The target is a DUF6950 domain-containing protein from Brevundimonas.

Target sequence (residues unprefixed): MHPMLKRAAATQACMDRFAFKPVEPGVRDCRDLGAHNLHHMGRSAKLLNGWKGKTWASALRYIRKQGCTDLPALIDKMGLERIPPAAALPGDLIGLPTESEGFGCSLAVALDNGRALALNPATGLIEPVTPKAFVAAWRV

Starting antibody Fv (heavy H: and light L:, each numbered sequentially): VH: EVQLVQSGAEVKKPGASVKVSCKASGYTSTLQRDHWVRQAPGQGLEWIGGIISAFDVAIYRRKFQGRVTMTADTSTSTVYMELSSLRSEDTAVYYCARAKGTHLKYWGQGTLVTVSS VL: DVQVTQSPSSLSASVGDRVTITCRSSQSVLAFFGISGLSWYLHKPGKAPQLLIYEVSNRASGVPDRFSGSGSGTDFTLTISSLQPEDFATYYCMQKHFMRITFGQGTKVEIK

Backbone model:
């Protein structure tokens, strides 16, 4: 499959599953979004799927147990290459600003035209946003 | 610590607009959530809306939808609330506040807006 | 929209009295502990509101231990164990769910 077609299919799969649905820790969350995208891109999500809890606190404890200070460090440990956020292609991972202490970012999936499928912290829904600030990005 | 300093009192006529500023110092958060709350004479506290500067996303109480706009200027650490089509019942003290997690931890000093003919 | 109902709307009390104020929300946010929750504020004329209690029962820094909060689900209580002269004010409960905020109507505590 052409690489651009694979990226379009992966982001559409994430949109179909997650778009405009409320976040629920352990049921529908940023870890689940990231893992779903990685699977559709043909990449391992093993380290991300290792967390099985239902609370933000348990997710942070899991990250720390992996020897990581925060979520960006966990994504790095998965072997994904850091890229400038402006270079993100659909299906790449994006780290957005978050007030969830200790996480370092909120994990999102890049879409076209500078958009990302992400938790909107204003609404509590996973939905397309056009962020003005970024913490990190990774090539998938 | 965060300090929030608001612009000065305003006197407006019915039908006009008012724009109140709130300048923050001590910014260290990766995500800022700023709110506007007012109190009219003899009334309780009323939430107007809030903004997340990093996403340029604002959420308003339905009562104010269509009359209020909240914006941010990250280069000056300032958030704004503009309320249009002013009526006498909009006379109130307007507060900005910054959320931490579940609550409004930091408050501005308040700005009296008076709407009279 | 979430409704938050506070009771009583006013009360008269003397220094040393025990005061109890209740707050009921039409919607529980317990699943979002740490992000969404209920808090209590004190408000005096000419001053900004002051945080007293956050996340139902945690006292904010510098708040005297005569203030306590309790409750769960949709029913919450602020208690002042021994009212002091500086405690005559209006008290508000507030529920925050992500960015959306609802205040109770307020309870004015007046000198008897």
């Amino acid at each position: 499959m052409h690489p651009m077609l694979k990226r379009a299919a992966a982001t559409q799969a994430c949109m179909d599953r997650f778009a405009f649905k409320p976040v629920e820790p352990g049921v529908r969350d940023c870890r689940d979004l990231g893992a779903h995208n990685l699977h559709h891109m043909g990449r391992s999500a093993k380290l991300l799927n290792g967390w099985k809890g239902k609370t933000w606190a348990s997710a942070l404890r899991y990250i720390r147990k992996q020897g990581c200070t925060d979520l960006p460090a966990l994504i790095d440990k998965m072997g994904l290459e850091r890229i400038p956020p402006a270079a993100a292609l659909p299906g790449d991972l994006i780290g957005l600003p978050t007030e969830s202490e200790g996480f370092g970012c909120s994990l999102a999936v890049a879409l076209d035209n500078g958009r990302a499928l992400a938790l909107n912290p204003a609404t509590g829904l996973i939905e397309p946003v056009t962020p003005k600030a970024f913490v990190a990005a990774w090539r998938v | 610590e965060v300090q929030l300093v608001q612009s000065g009192a305003e006197v407006k006529k019915p039908g006009a607009s008012v724009k109140v500023s709130c300048k923050a110092s001590g910014y260290t958060s990766t995500l800022q959530r700023d709110h506007w709350v007012r109190q009219a004479p003899g009334q309780g506290l009323e939430w107007i809306g809030g903004i997340i500067s990093a996403f340029d996303v604002a959420i308003y109480r339905r009562k104010f939808q269509g009359r209020v706009t909240m914006t941010a200027d990250t280069s000056t650490s300032t958030v704004y609330m503009e309320l249009s089509s002013l009526r006498s019942e909009d006379t109130a003290v307007y507060y900005c506040a910054r959320a931490k997690g579940t609550h409004l931890k930091y408050w501005g000093q308040g700005t009296l807006v008076t709407v009279s003919s | 929209d979430v409704q938050v109902t506070q009771s009583p709307s006013s009360l008269s009390a003397s220094v040393g009295d025990r005061v109890t104020i209740t707050c009921r929300s039409s919607q529980s946010v317990l699943a979002f502990f740490g992000i969404s929750g209920l808090s209590w504020y004190l408000h005096k004329p000419g001053k900004a509101p002051q945080l007293l209690i956050y996340e139902v029962s945690n006292r904010a820094s510098g708040v005297p231990d005569r203030f306590s909060g309790s409750g769960s689900g949709t029913d919450f209580t602020l208690t002042i164990s021994s009212l002091q002269p500086e405690d005559f004010a209006t008290y508000y409960c507030m529920q925050k769910h992500f960015m959306r905020i609802t205040f109770g109507q307020g309870t004015k505590v007046e000198i008897k």

All structures and binding outcomes here are computed predictions, not laboratory measurements.

## Trial 1: H:A54I

Problem: H:Ala54 in CDR-H2 shares a backbone hydrogen bond with Lys132. Which way does H:A54I shift affinity?

Solution: Sharply downward, by prediction, so the starting design stays. No reliable binding pose emerges, perhaps because branched isoleucine hinders the close approach of the two backbones.

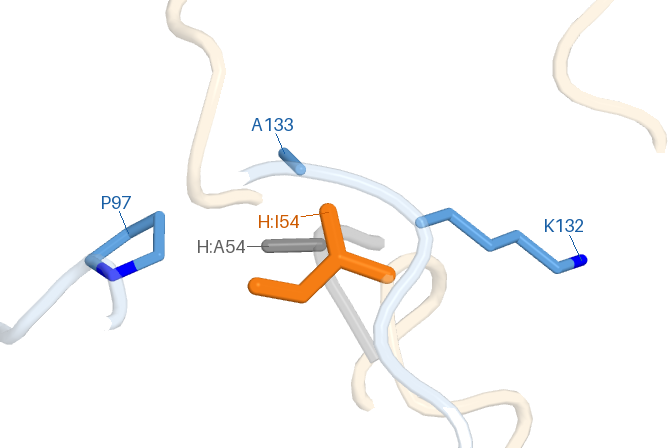
H:A54I near Pro97, Lys132 and Ala133, with the old side chain gray, the new one orange and target residues blue. Dashes in these pictures mark polar contacts in a single prediction; the discussion ignores those that don't recur across predictions.

## Trial 2: H:A99M

Problem: H:Ala99 in CDR-H3 has no lasting contact with the target. Does the H:A99M variant bind more tightly or more loosely?

Solution: More tightly, the prediction says, making it the best design so far. Methionine has no lasting contact either, and L:Ile35 loses touch with Trp56, so the contacts don't explain the gain.

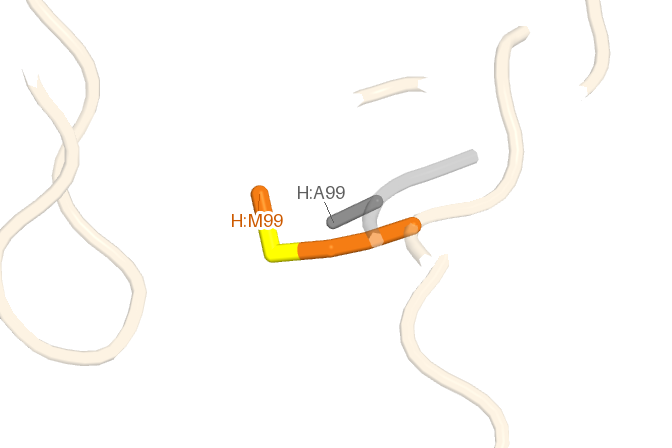
H:A99M, with no target residue close enough to draw.

## Trial 3: H:D56S

Problem: H:Asp56 in CDR-H2 rests against Lys132. Should H:D56S go into affinity maturation?

Solution: No; it is predicted to undermine binding badly. Serine meets Thr130 and hydrogen-bonds to its backbone, but the binder shifts, losing the packing of H:Arg33 against Glu99, H:Val57 against Ala122 and L:Phe32 against Pro25. Aspartate's negative charge near the lysine may help hold the pose.

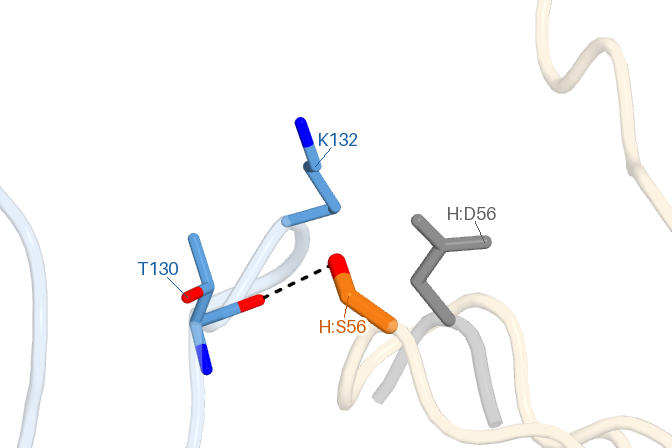
H:D56S with Thr130 and Lys132.

## Trial 4: L:F98Y

Problem: L:Phe98 in CDR-L3 lies against Thr123 and Gly124. L:F98Y: keep or toss?

Solution: Keep; predicted binding improves, and the replacement carries forward. Tyrosine touches the same residues. Its ring preserves the packing, while its hydroxyl may suit these fairly polar surroundings, although no new hydrogen bond appears.

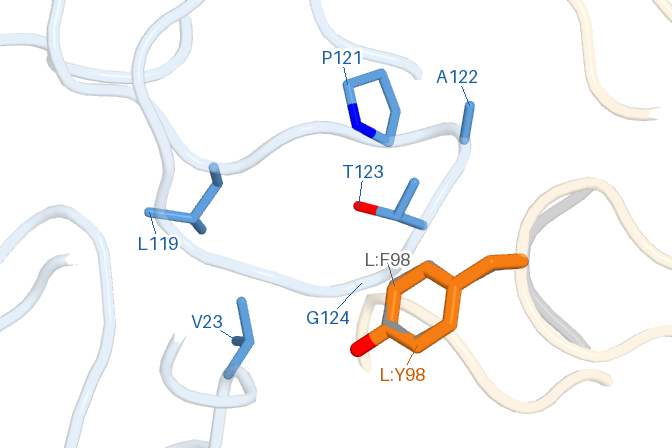
L:F98Y with Val23, Leu119 and Pro121 through Gly124.

## Trial 5: L:K96R

Problem: L:Lys96 in CDR-L3 makes no consistent target contact. In which direction does L:K96R move affinity?

Solution: Neither; computed affinity is about unchanged, and lysine stays. Arginine keeps the positive charge and only grazes Glu99, probably too lightly to matter.

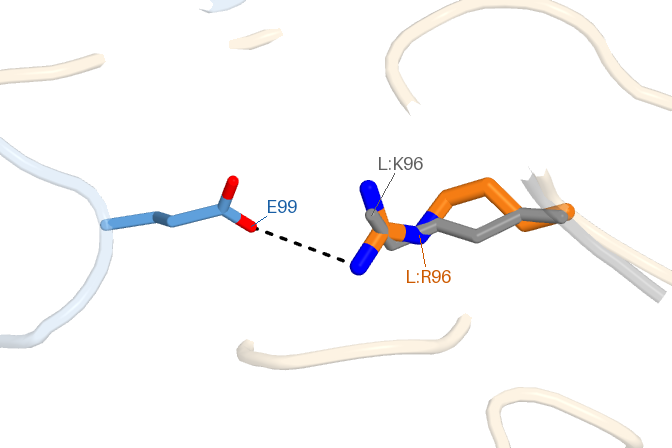
L:K96R with Glu99.

## Trial 6: L:Y98N

Problem: L:Tyr98 now covers Thr123 and Gly124. Does L:Y98N tighten or loosen binding relative to the best design so far?

Solution: It loosens predicted binding, so tyrosine remains. Asparagine hydrogen-bonds to the Thr123 backbone, but the ring's packing is gone and L:Phe32 leaves Pro25. An aromatic surface seems worth more here than that bond.

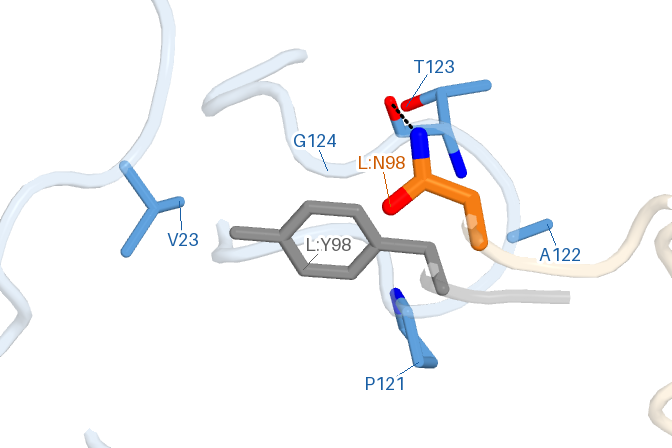
L:Y98N with Val23 and Pro121 through Gly124.

## Trial 7: H:L31I

Problem: H:Leu31 in CDR-H1 nestles among Pro97, Thr98, Glu99 and Pro121. Does H:L31I belong in affinity maturation?

Solution: No; modelled binding suffers greatly, and the binder cannot be placed with confidence. Isoleucine is just as large and greasy but branches nearer the backbone, which suggests that this site selects for shape.

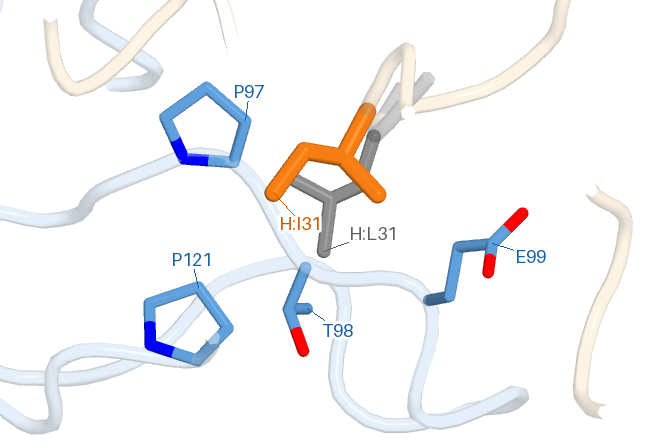
H:L31I among Pro97, Thr98, Glu99 and Pro121.

## Trial 8: H:A54I in a new background

Problem: In the best design so far, H:Ala54 touches Pro97 and forms backbone hydrogen bonds with Lys132 and Ala133. Keep or toss H:A54I here?

Solution: Toss; predicted binding is far worse. Isoleucine contacts Pro97 and Ala133 and retains the bond to Lys132, but loses the one to Ala133. H:Phe55 gains Pro131, while H:Val57 loses Ala122. As suspected earlier, extra bulk probably disturbs the backbone pairing.

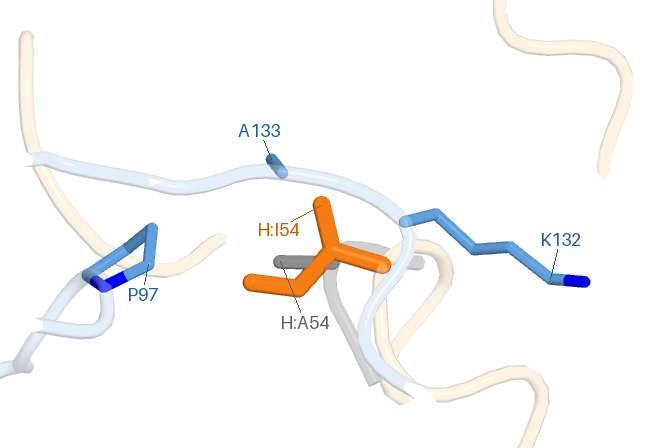
H:A54I with Pro97, Lys132 and Ala133.

## Trial 9: L:F32I

Problem: L:Phe32 in CDR-L1 leans on Pro25. Which way does L:F32I push affinity?

Solution: Downward; affinity is expected to drop, so phenylalanine stays. Isoleucine finds no stable contact. Aromatic faces pair well with proline rings, and the shorter side chain likely cannot reach.

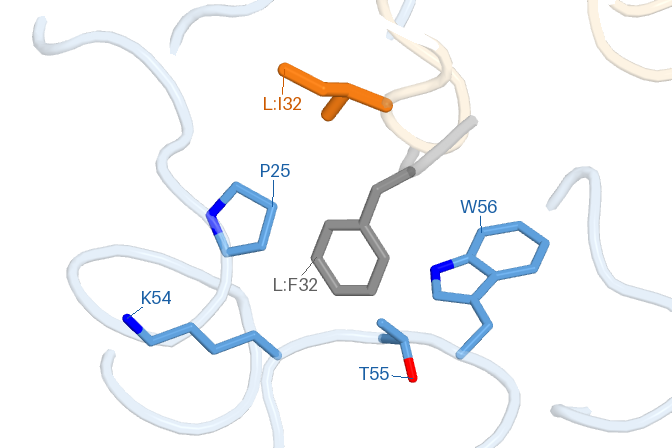
L:F32I with Pro25, Lys54, Thr55 and Trp56.

## Trial 10: H:R33L

Problem: H:Arg33 in CDR-H1 lies against Glu99 and forms a salt bridge with it. Is binding tighter or looser with H:R33L?

Solution: Far looser in the prediction, so arginine is retained. The variant has no trustworthy pose. Leucine cannot pair with a carboxylate, so the replacement probably removes an electrostatic anchor.

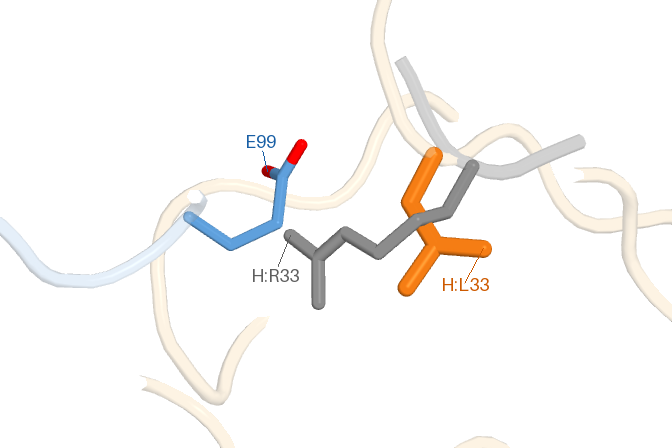
H:R33L with Glu99.

## Trial 11: L:M99L

Problem: L:Met99 in CDR-L3 sits against Ala122. Should L:M99L enter affinity maturation?

Solution: Yes; it boosts predicted binding and joins the best design so far. Leucine keeps the contact, and a backbone hydrogen bond to Ala122, also present in the starting design, returns. The less flexible side chain may steady the loop.

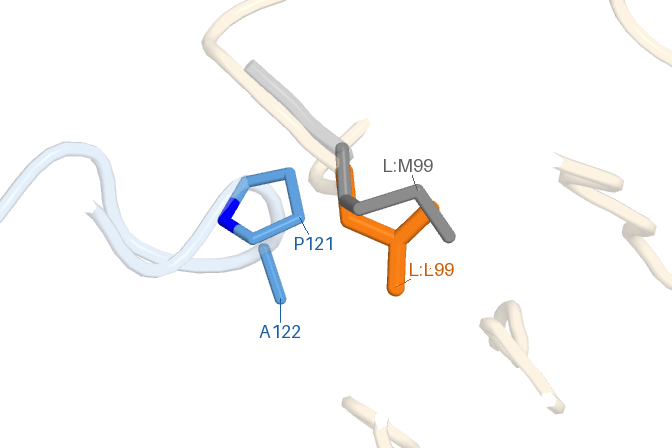
L:M99L with Pro121 and Ala122.

## Trial 12: H:G101R

Problem: H:Gly101 in CDR-H3 only brushes Glu99. H:G101R: keep or toss?

Solution: Either; computed binding is about the same, and glycine stays. Arginine also just skims Glu99, forming no salt bridge. An opposite charge nearby apparently adds little without suitable geometry.

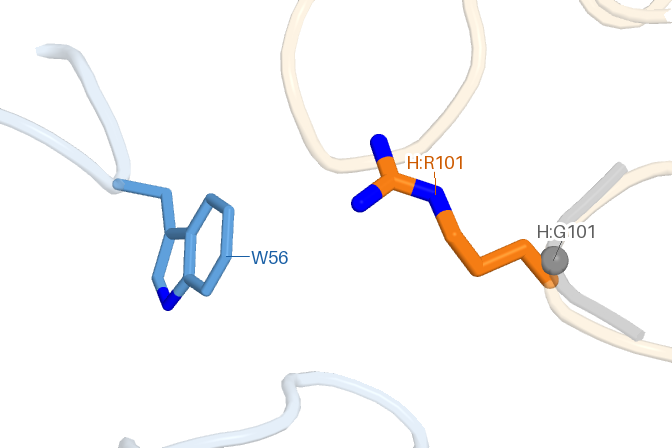
H:G101R with Trp56.

## Trial 13: H:I52F

Problem: H:Ile52 in CDR-H2 presses against Pro121 and Ala122. Where does H:I52F send affinity?

Solution: Steeply downward, as modelled, so isoleucine remains. With no dependable pose, the cause is uncertain, but a rigid ring may be too large to fit against this target loop.

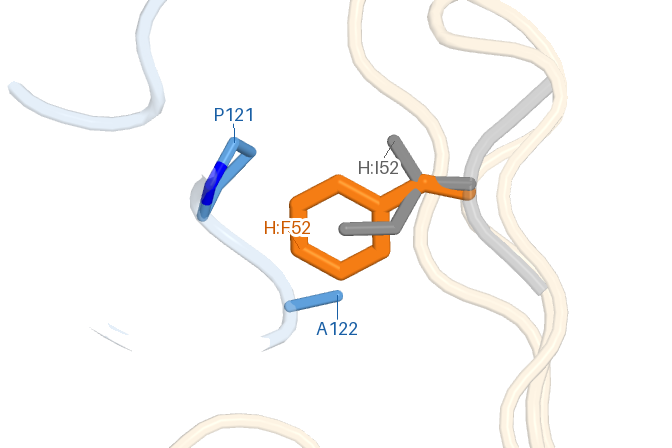
H:I52F laid onto the earlier design's pose, with Pro121 and Ala122.

## Trial 14: L:F33L

Problem: L:Phe33 in CDR-L1 contacts Pro25 and Trp56. Does the L:F33L variant hold on more tightly or more loosely?

Solution: Neither; it is predicted to bind about as well and is not carried forward. Leucine gives up Pro25 but keeps Trp56, which may be enough hydrophobic contact here.

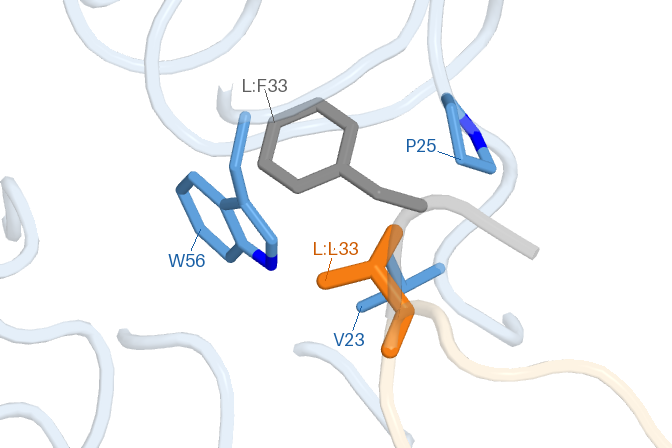
L:F33L with Val23, Pro25 and Trp56, the old binder laid onto the new pose.

## What the target wants

The best design overall combines H:A99M, L:F98Y and L:M99L, and its predicted binding is far better than the start's.

Final sequence: VH: EVQLVQSGAEVKKPGASVKVSCKASGYTSTLQRDHWVRQAPGQGLEWIGGIISAFDVAIYRRKFQGRVTMTADTSTSTVYMELSSLRSEDTAVYYCARMKGTHLKYWGQGTLVTVSS VL: DVQVTQSPSSLSASVGDRVTITCRSSQSVLAFFGISGLSWYLHKPGKAPQLLIYEVSNRASGVPDRFSGSGSGTDFTLTISSLQPEDFATYYCMQKHYLRITFGQGTKVEIK

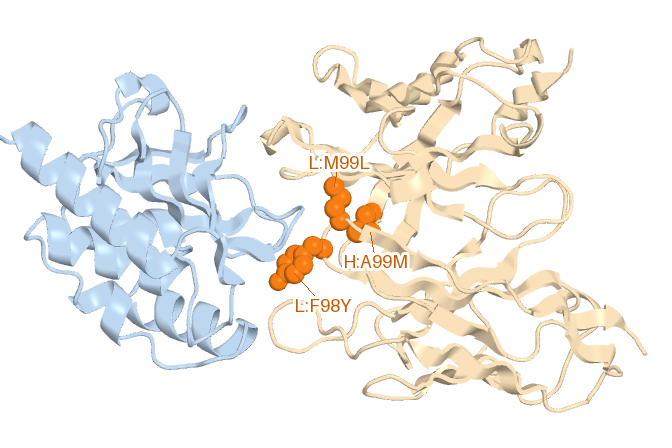
The final complex, with the target pale blue, the binder pale orange and side chains that differ from the start as orange spheres.

On the heavy chain, the predictions favor a precise fit: H:Leu31 against Pro97 through Glu99, positively charged H:Arg33 paired with Glu99, and aliphatic H:Ile52 on Pro121 and Ala122. Beside Lys132, they favor small H:Ala54, whose backbone pairs with the target's, and acidic H:Asp56. H:Phe55 covers Leu96, Pro121 and Val129, though no trial varies it. H:Met99 is preferred to alanine despite lacking a steady contact.

On the light chain, they favor aromatic L:Phe32 against Pro25, L:Tyr98 over Thr123 and Gly124, and L:Leu99 on Ala122, while L:Phe33 can give way to leucine.

The predictions argue against adding bulk at H:Ile52 or H:Ala54, moving the branch of H:Leu31, neutralizing H:Arg33 or H:Asp56, and removing the rings of L:Phe32 or L:Tyr98. Extra arginines that merely graze Glu99 bring no expected benefit.